# Fitting a nanobody to a mixed nonpolar and charged surface

A surface that mixes hydrocarbon with charge poses a chemical problem: a binder must cover the nonpolar groups without stripping water from polar ones that it cannot then satisfy. The site studied here, on an Arm DNA-binding domain-containing protein from Hyphomicrobiales, presented such a mixture across helix, strand and loop. The binder was a 126-residue nanobody.

Target: MARHKLADSKIKSLTKPGVYGDGDGLYLRVQPSGSRSWVFIWRRFGTRREMGFGPYGSGSGHVSLAAARIKAEEARAIVGVGGEPYPHRSDH

Starting design: QVQLQESGGGLVMTGGSLRLSCAVSGRTLSDFNMAWFRQAPGKEREFVSGMYARTGLSYSADSVKDRFTISRDKTKNTVYLQMNSLKPEDTAVYYCAAREYRPGARLNRTSVMDYWGQGTQVTVSS

Predicted complex (target, then binder):
């Protein structure tokens, strides 16, 4: 399957709002505000499902391209066994 | 020497809640994809919920989806299973299990787990 279509240099140059694919369910969403975030999109029985992976970036609280790809790999593995992925939960 | 120790089991009424803990010793929790399994009398051990080490992404068996939540506290080296809306069919011995971290590794099979706890009994009465 075609994956790894994005590069950091390309992402930094994206200015138009839209959804830009890295391949196989991983997308970068660019909002009109200029905000950039990762989403993972899959289908279950014809129904589109989506899960956010967090804002694009390299600092604390942001998700790099490499980190988003790891999240996507694990989300695909969950979907592949018929599961539904849930984001990290941190309890005290 | 890696050891997993479950706690928090007990007797609870239908509709009640319970939180199980699995303390990991010998190595850091970050080394493992973690999972909960359960075994009712006369049945095979079955997957309940699992969580990936790096991302914290998780999933649960359909029978407990939206009622059970896996979580963790890295500072206490502990994984939790919050069980809500308990039913008599949730009665089982619950096991914590660990698999050496690998991205995208399968978590919902007993045969792939590297370490097991000794189990904690959960009994849900009518």
């Amino acid at each position: 399957m075609a994956r790894h279509k994005l590069a950091d240099s390309k992402i930094k140059s994206l200015t138009k709002p839209g959804v830009y694919g890295d391949g196989d369910g991983l997308y970068l969403r660019v909002q009109p505000s200029g905000s950039r975030s990762w989403v993972f999109i899959w289908r279950r029985f014809g129904t589109r499902r989506e899960m956010g992976f967090g804002p694009y970036g390299s600092g604390s609280g942001h998700v790099s391209l490499a980190a988003a790809r790891i999240k996507a790999e694990e989300a695909r593995a969950i979907v592949g066994v018929g599961g539904e992925p849930y984001p990290h939960r941190s309890d005290h | 020497q890696v050891q997993l120790q479950e706690s928090g089991g007990g007797l609870v009424m239908t509709g009640g809640s319970l939180r199980l803990s699995c303390a990991v010793s010998g190595r850091t929790l970050s080394d493992f994809n973690m999972a909960w399994f359960r075994q009712a009398p006369g049945k095979e051990r079955e997957f309940v919920s699992g969580m990936y080490a790096r991302t914290g992404l998780s999933y649960s068996a359909d029978s407990v989806k939206d009622r059970f939540t896996i979580s963790r506290d890295k500072t206490k080296n502990t994984v939790y299973l919050q069980m809500n809306s308990l039913k008599p069919e949730d009665t089982a011995v619950y096991y914590c299990a660990a698999r050496e971290y690998r991205p995208g590794a399968r978590l919902n099979r007993t045969s792939v787990m590297d370490y097991w706890g000794q189990g904690t009994q959960v009994t849900v009465s009518s």

All structures and binding effects were computed estimates, and would need to be confirmed by experiment. Residues were numbered sequentially along each chain, not by an antibody scheme. At each step, substitutions were made in the binder and judged against the baseline, the best design up to that point.

## 1. Positions 52, 58 and 59

The first step changed tyrosine 52 to serine, serine 58 to glycine and tyrosine 59 to histidine, all in CDR2. Tyr52 had rested on target Glu74 and Ile78, and Tyr59 on Ile78 and Val81, while Ser58 shared a backbone hydrogen bond with target Tyr86. Once these substitutions were made, the binder was predicted to grip far more loosely, and they were discarded. No reliable pose emerged. Loss of nonpolar cover over Ile78 was a plausible cause, though no substitution was isolated.

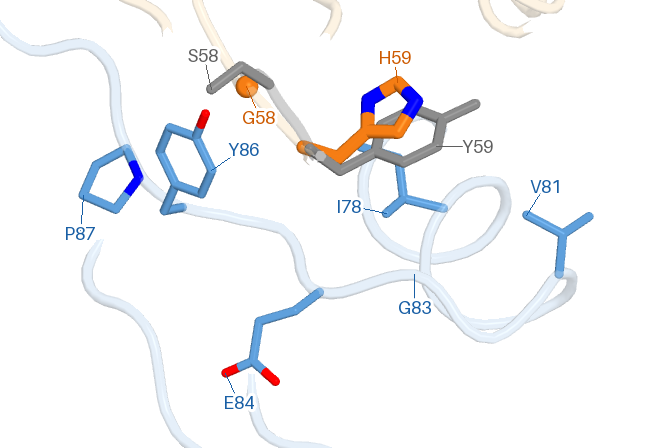
Tyrosine 59 to histidine and serine 58 to glycine near target Ile78, Val81 and Tyr86, with old side chains gray, new ones orange and target residues blue. Only one of the repeated predictions is pictured each time, with dashes for its possible hydrogen bonds; the discussion ignores those that don't recur across predictions.

## 2. Positions 58, 101 and 102

This step changed serine 58 to proline and, in CDR3, tyrosine 101 to tryptophan and arginine 102 to leucine. Ser58 had bonded to the backbone of target Tyr86; Tyr101 hydrogen-bonded to target Glu74, which Arg102 only grazed. The variant showed greatly reduced predicted binding and was rejected. It could not be placed with confidence. Proline lacks an amide hydrogen and may have disrupted the backbone pairing.

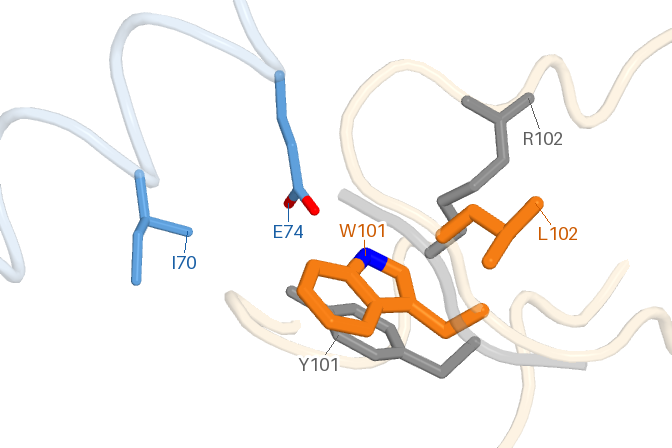
Tyrosine 101 to tryptophan and arginine 102 to leucine, laid onto the earlier pose beside target Ile70 and Glu74.

## 3. Positions 51, 52 and 56

Here CDR2 received methionine 51 to tyrosine, tyrosine 52 to valine and glycine 56 to asparagine. Tyr52 had covered target Glu74 and Ile78. The binder's Met51 merely brushed target Arg89, and Gly56 the target loop from Tyr86 to His88. The calculation suggested far poorer binding, so the baseline stood. With the pose uncertain, contacts could not explain the loss.

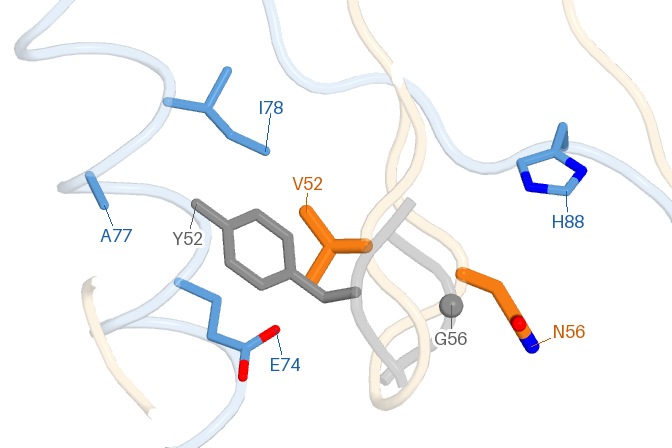
Tyrosine 52 to valine and glycine 56 to asparagine, with target Glu74, Ile78 and His88.

## 4. Position 102

Changing arginine 102 to lysine altered a CDR3 residue in marginal contact with target Glu74. The predicted effect on binding was about neutral, and arginine was retained. Lysine made no persistent contact, suggesting that a peripheral position tolerated an exchange that preserved its charge.

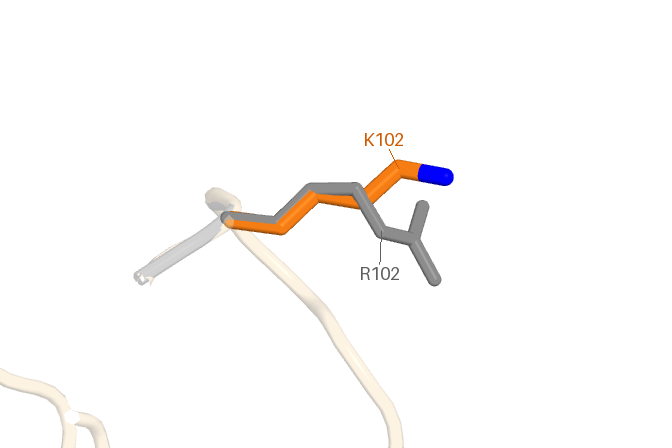
Arginine 102 to lysine, with no target residue close enough to be drawn.

## 5. Positions 59, 101 and 106

This step combined tyrosine 59 to glycine, tyrosine 101 to threonine and arginine 106 to leucine. Tyr59 had lain against target Ile78 and Val81, Tyr101 bonded to Glu74, and Arg106 skimmed Val81. In the modelled complex, the combination was strongly affinity-reducing and was dropped. Gly59 and Leu106 made only glancing contacts, Thr101 none that lasted, and the backbone of binder Gly104 lost its hydrogen bond to target Glu74. New contacts with target Tyr86 and Ile78 apparently could not compensate.

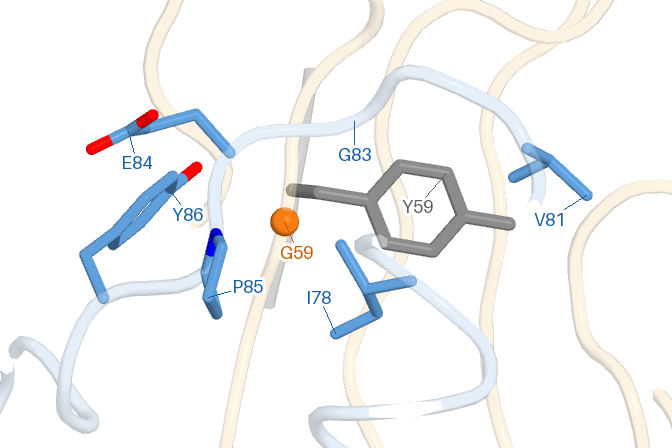
Tyrosine 59 to glycine, with target Ile78, Val81 and Gly83 to Tyr86.

## 6. Position 57

Changing leucine 57 to phenylalanine enlarged a CDR2 side chain seated among target Met51, Lys71, Glu74 and Ala75. The prediction was that this would render the binder less potent, and leucine stayed. The ring reached target Phe53 and Pro87 but left Glu74, and binder Gly104 lost its bond to that glutamate. In this setting, the added packing perhaps did not repay those losses.

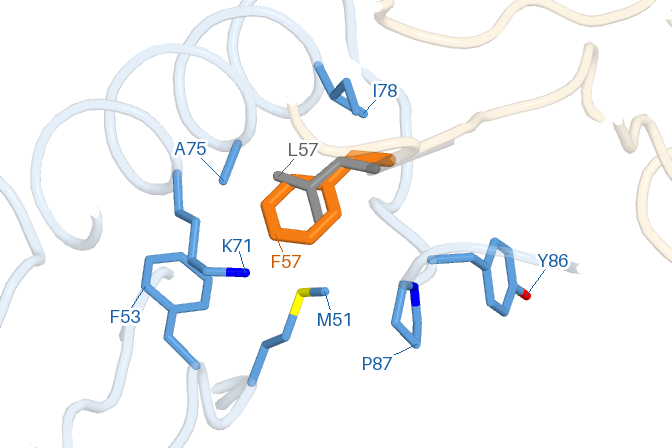
Leucine 57 to phenylalanine among target Met51, Phe53, Lys71, Ala75 and Pro87.

## 7. Positions 52, 58 and 103

The substitutions were tyrosine 52 to methionine, serine 58 to tryptophan and proline 103 to valine. Tyr52 had covered target Glu74 and Ile78, Ser58 paired with the Tyr86 backbone, and Pro103 grazed Glu73 and Glu74. With these in place, the binder was expected to grip more tightly, and the variant became the baseline.

Met52 preserved the old packing. Trp58 kept the backbone pairing, lay against target Tyr86 and hydrogen-bonded to the backbone of Pro87, while Val103 met target Glu73. The backbone of binder Thr55 gained a bond to Glu74 as Gly104 lost its own. Indole, offering both a broad face and a hydrogen-bond donor, seemed suited to the target loop, but this step could not apportion credit.

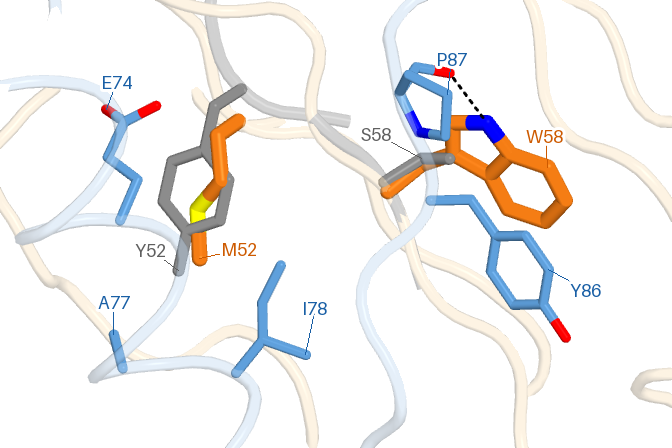
Serine 58 to tryptophan and tyrosine 52 to methionine, with target Glu74, Ile78, Tyr86 and Pro87.

## 8. Position 59

Changing tyrosine 59 to arginine replaced a ring that now touched target Ile78, Val81 and Gly83. The variant showed reduced predicted binding and was set aside. Arginine retained Ile78 and Val81 but lost Gly83, and binder Thr55 slipped off target Ile70. A charged group was probably ill suited to this nonpolar patch.

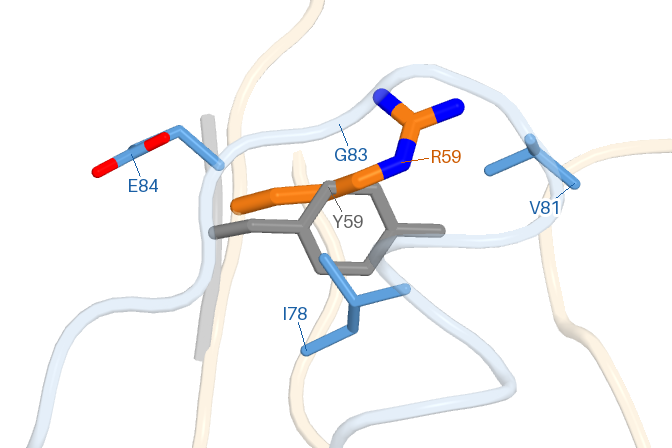
Arginine in place of tyrosine 59, beside target Ile78, Val81, Gly83 and Glu84.

## 9. Positions 54, 58 and 106

This step changed arginine 54 to leucine, tryptophan 58 to alanine and arginine 106 to proline. These residues had engaged target Ile70, the Tyr86–Pro87 segment and Val81, respectively. Evaluation suggested poorer binding, and none was kept. Ala58 still held Tyr86 but lacked the bond to Pro87, and Pro106 nearly lost Val81. New backbone bonds, from binder Leu54 to target Glu74 and from Gly56 to target His88, may have cushioned the loss.

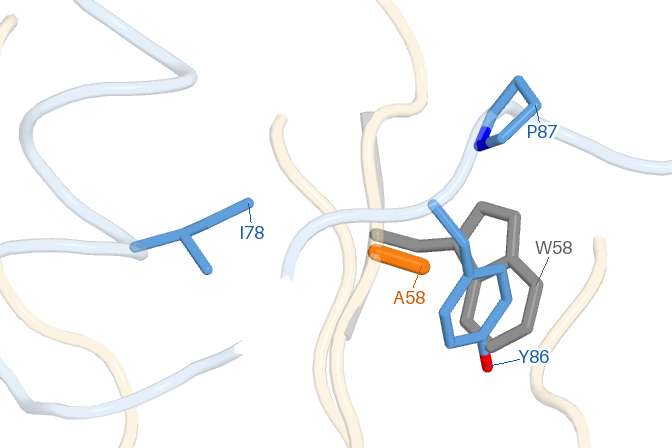
Tryptophan 58 to alanine, with target Ile78, Tyr86 and Pro87.

## 10. Position 57

The substitution of leucine 57 to phenylalanine was repeated, now with Met52, Trp58 and Val103 present. Leucine still touched target Met51, Lys71, Glu74 and Ala75. The computed effect was favorable for binding, and Phe57 entered the baseline. As in step 6, the ring gave up Glu74 and reached Phe53 and Pro87, but this baseline had no Gly104 bond left to lose. That may have let the fuller packing pay off: a substitution's value depended on the rest of the binder.

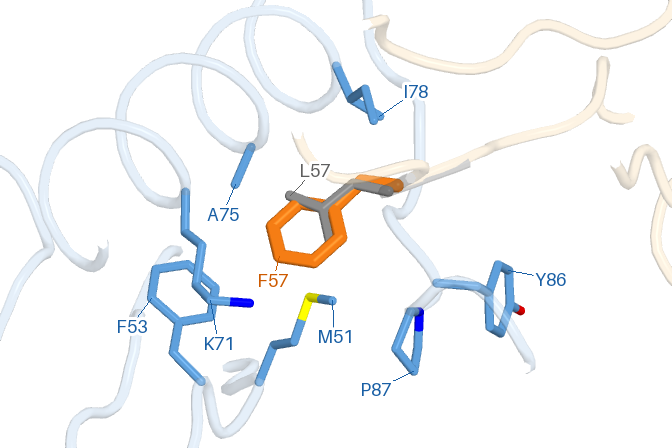
Leucine 57 to phenylalanine, surrounded by target Met51, Phe53, Lys71, Ala75 and Pro87.

## 11. Position 101

Changing tyrosine 101 to arginine affected a CDR3 residue by now only loosely in touch with target Glu74. In the modelled complex, this was an affinity-enhancing change, and it was carried forward. Arg101 itself made no stable contact, but binder Arg54 gained a salt bridge to target Glu73 as Val103 left that residue. The benefit was presumably indirect, through loop rearrangement or added positive charge near the glutamates.

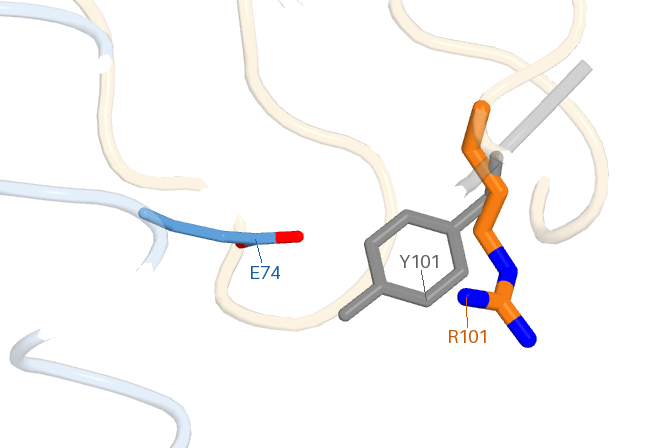
Tyrosine 101 to arginine, shown with target Glu74.

## 12. Position 59

Changing tyrosine 59 to methionine removed the ring covering target Ile78, Val81 and Gly83. The binder was predicted to remain about equally potent, so tyrosine stayed. Methionine preserved these contacts, and binder Met52 additionally reached target Ala77. The patch appeared to need uncharged bulk more than aromaticity.

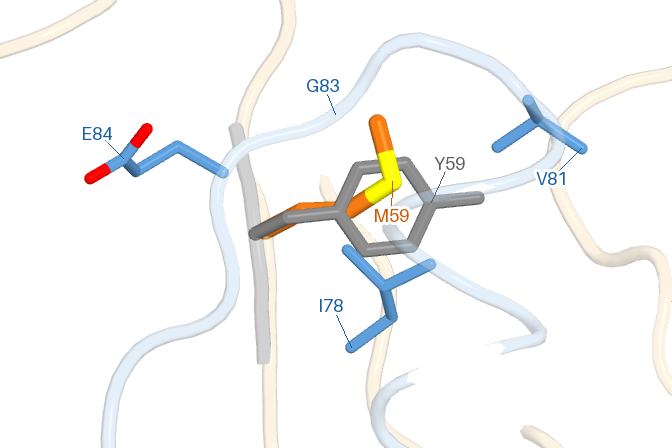
Tyrosine 59 to methionine, with target Ile78, Val81 and Gly83.

## 13. Position 57

Changing phenylalanine 57 to tyrosine added a hydroxyl to the ring lodged among target Met51, Phe53, Lys71, Ala75 and Pro87. Once it was made, the predicted grip loosened, and phenylalanine was retained. The ring kept its neighbors and binder Gly104 regained its bond to target Glu74, but binder Arg54 lost its hold on Glu73 and Glu74. The hydroxyl was probably costly in a largely nonpolar pocket and may have shifted the loop.

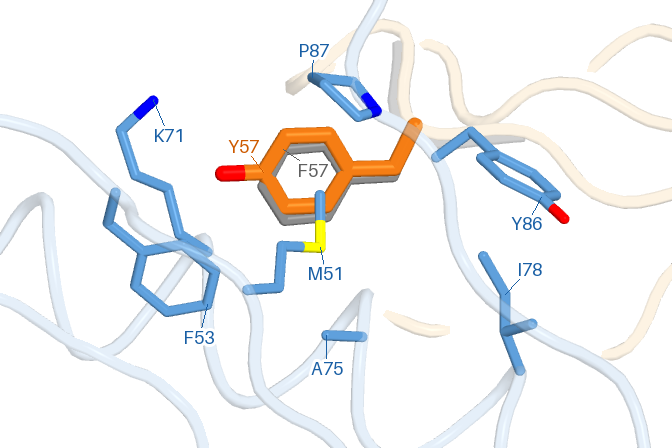
Phenylalanine 57 to tyrosine among target Met51, Phe53, Lys71, Ala75 and Pro87.

## 14. Positions 55, 56 and 105

This step changed threonine 55 to leucine, glycine 56 to phenylalanine and alanine 105 to histidine. Thr55 had nestled against target Ile70, Lys71 and Glu74, bonding to Glu74 through both backbone and side chain. Gly56 brushed target Glu74, Tyr86 and His88, and Ala105 brushed Ala77. The variant showed sharply reduced computed binding and was abandoned. No dependable pose was found; loss of the hydroxyl and crowding of the CDR2 turn were both possible causes.

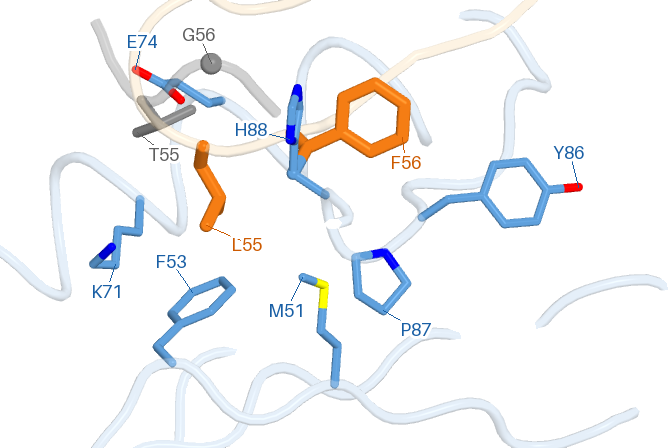
Threonine 55 to leucine and glycine 56 to phenylalanine, with target Lys71, Glu74 and Tyr86 to His88.

## 15. Position 58

Changing tryptophan 58 to serine restored the original residue, removing the indole that lay on target Tyr86 and bonded to Pro87. The calculation pointed to much poorer binding, and tryptophan remained. Serine kept only the backbone pairing, and new framework contacts with target Arg89 and Asp91 did not make up the difference. This reversion isolated Trp58 as a major contributor to predicted binding.

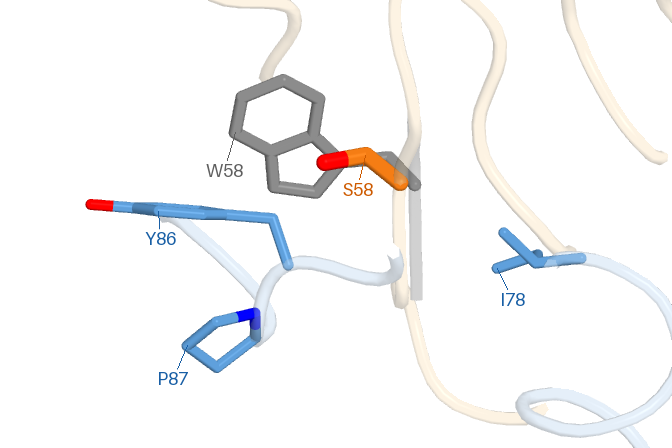
Tryptophan 58 to serine, beside target Ile78, Tyr86 and Pro87.

## 16. Position 57

Changing phenylalanine 57 to valine shortened the side chain that reached target Met51, Phe53, Lys71, Ala75 and Pro87. The predicted effect was unfavorable, and the baseline held. Valine touched only target Glu74 and Ile78, seemingly too short to fill the pocket. Binder Asn108 also left target Val81, and binder Lys65 approached the like charge of target Arg49.

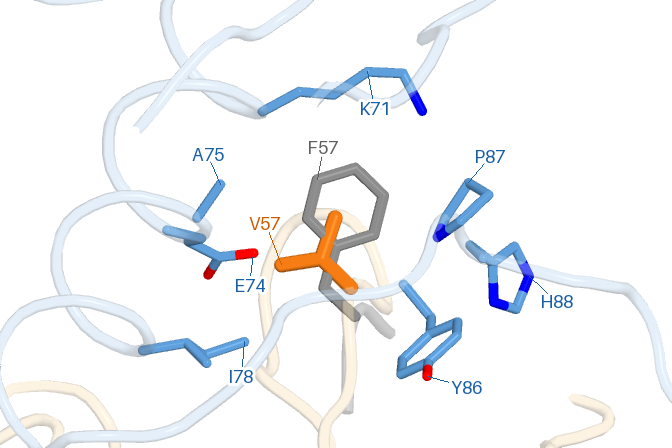
Phenylalanine 57 to valine, with target Lys71, Glu74, Ala75, Ile78 and Pro87.

## 17. Positions 52, 105 and 106

The substitutions were methionine 52 to proline, alanine 105 to arginine and arginine 106 to histidine. Met52 had covered target Glu74 and Ile78, Ala105 grazed Ala77, and Arg106 rested on Val81. In the computed complex, the set was strongly affinity-reducing and was not adopted. Contacts changed little, apart from His106 drawing back from Val81, and did not explain so large a loss. Proline may have strained CDR2.

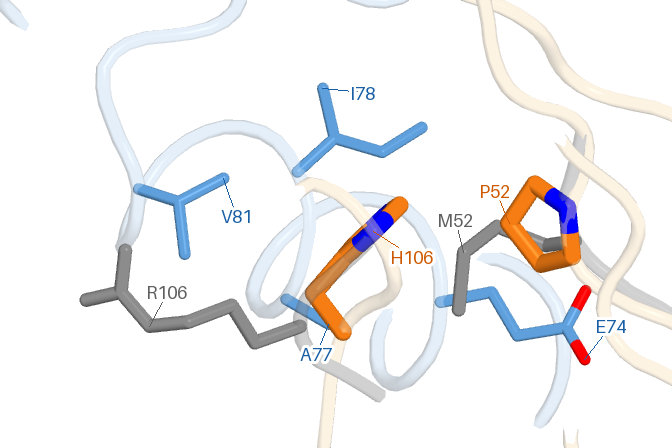
Methionine 52 to proline and arginine 106 to histidine, with target Glu74, Ala77, Ile78 and Val81.

## 18. Position 58

Changing tryptophan 58 to valine put a small branched group where the indole had engaged target Tyr86 and Pro87. This was expected to render the binder far less potent, and it was rejected. Valine kept both packing and backbone pairing with Tyr86 but lacked the bond to Pro87, and binder Tyr59 lost target Gly83. Nonpolar contact alone apparently could not replace the indole, although alanine had fared less badly alongside other substitutions in step 9.

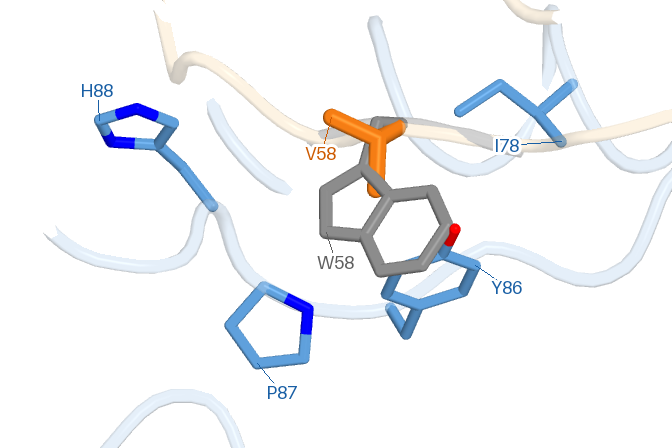
Tryptophan 58 to valine, with target Ile78, Tyr86, Pro87 and His88.

## 19. Position 55

Changing threonine 55 to lysine replaced the residue fitted against target Ile70 and Lys71 and hydrogen-bonded to Glu74. With this substitution, the binder was predicted to grip far more loosely, and threonine was kept. No trustworthy pose resulted. Although lysine could in principle pair with Glu74, its length and the nearby charge of target Lys71 probably counted against it.

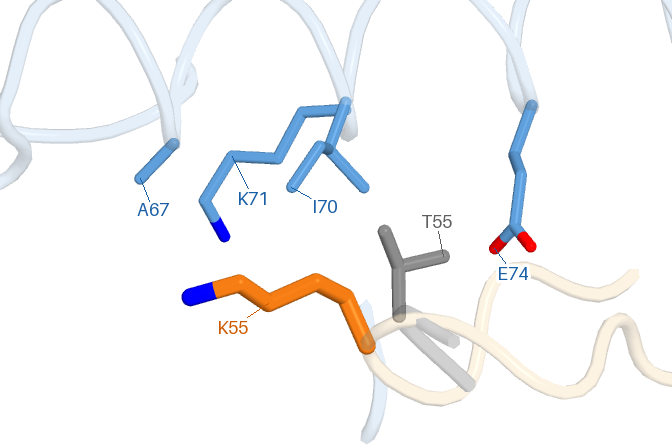
Threonine 55 to lysine, laid onto the earlier pose beside target Ile70, Lys71 and Glu74.

## What the predictions favored

The best design was that of step 11, carrying Met52, Phe57, Trp58, Arg101 and Val103. It was predicted to bind far better than the starting design, with a confidently modelled interface.

Final design: QVQLQESGGGLVMTGGSLRLSCAVSGRTLSDFNMAWFRQAPGKEREFVSGMMARTGFWYSADSVKDRFTISRDKTKNTVYLQMNSLKPEDTAVYYCAARERRVGARLNRTSVMDYWGQGTQVTVSS

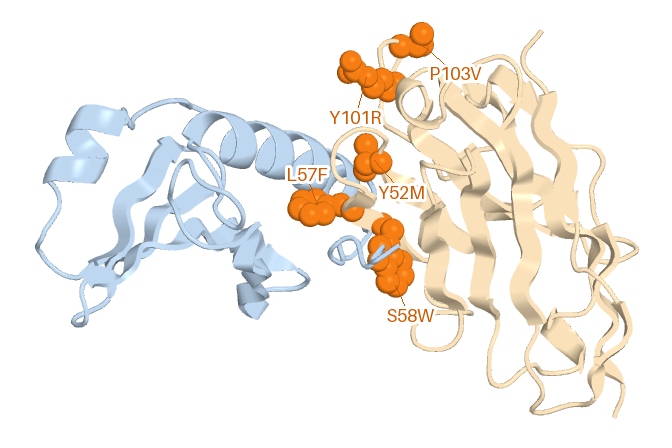
The final complex, with the target pale blue, the binder pale orange and side chains that differ from the start as orange spheres.

CDR2 carried most of the interface. The predictions favored tryptophan at binder position 58, pairing with and covering target Tyr86 while bonding to Pro87. With that residue present, they favored phenylalanine at 57 in the pocket lined by target Met51, Phe53, Ala75 and Pro87. Position 59 suited tyrosine or methionine over target Ile78 and Val81, and methionine served at 52 against Ile78.

On the polar side, the favored arrangement had a compact Thr55 hydrogen-bonding to target Glu74 and Arg54 bridging to Glu73. Arginine at 101 appeared to help indirectly. At the margins, binder Lys65 paired with target Glu84, while Arg106 and Asn108 covered Val81.

The predictions argued against lysine at 55, a hydroxyl or a short side chain at 57, serine or valine at 58, and arginine at 59. Proline at 52 or 58 and larger residues at 56 were also suspect, though they were tested only in combination.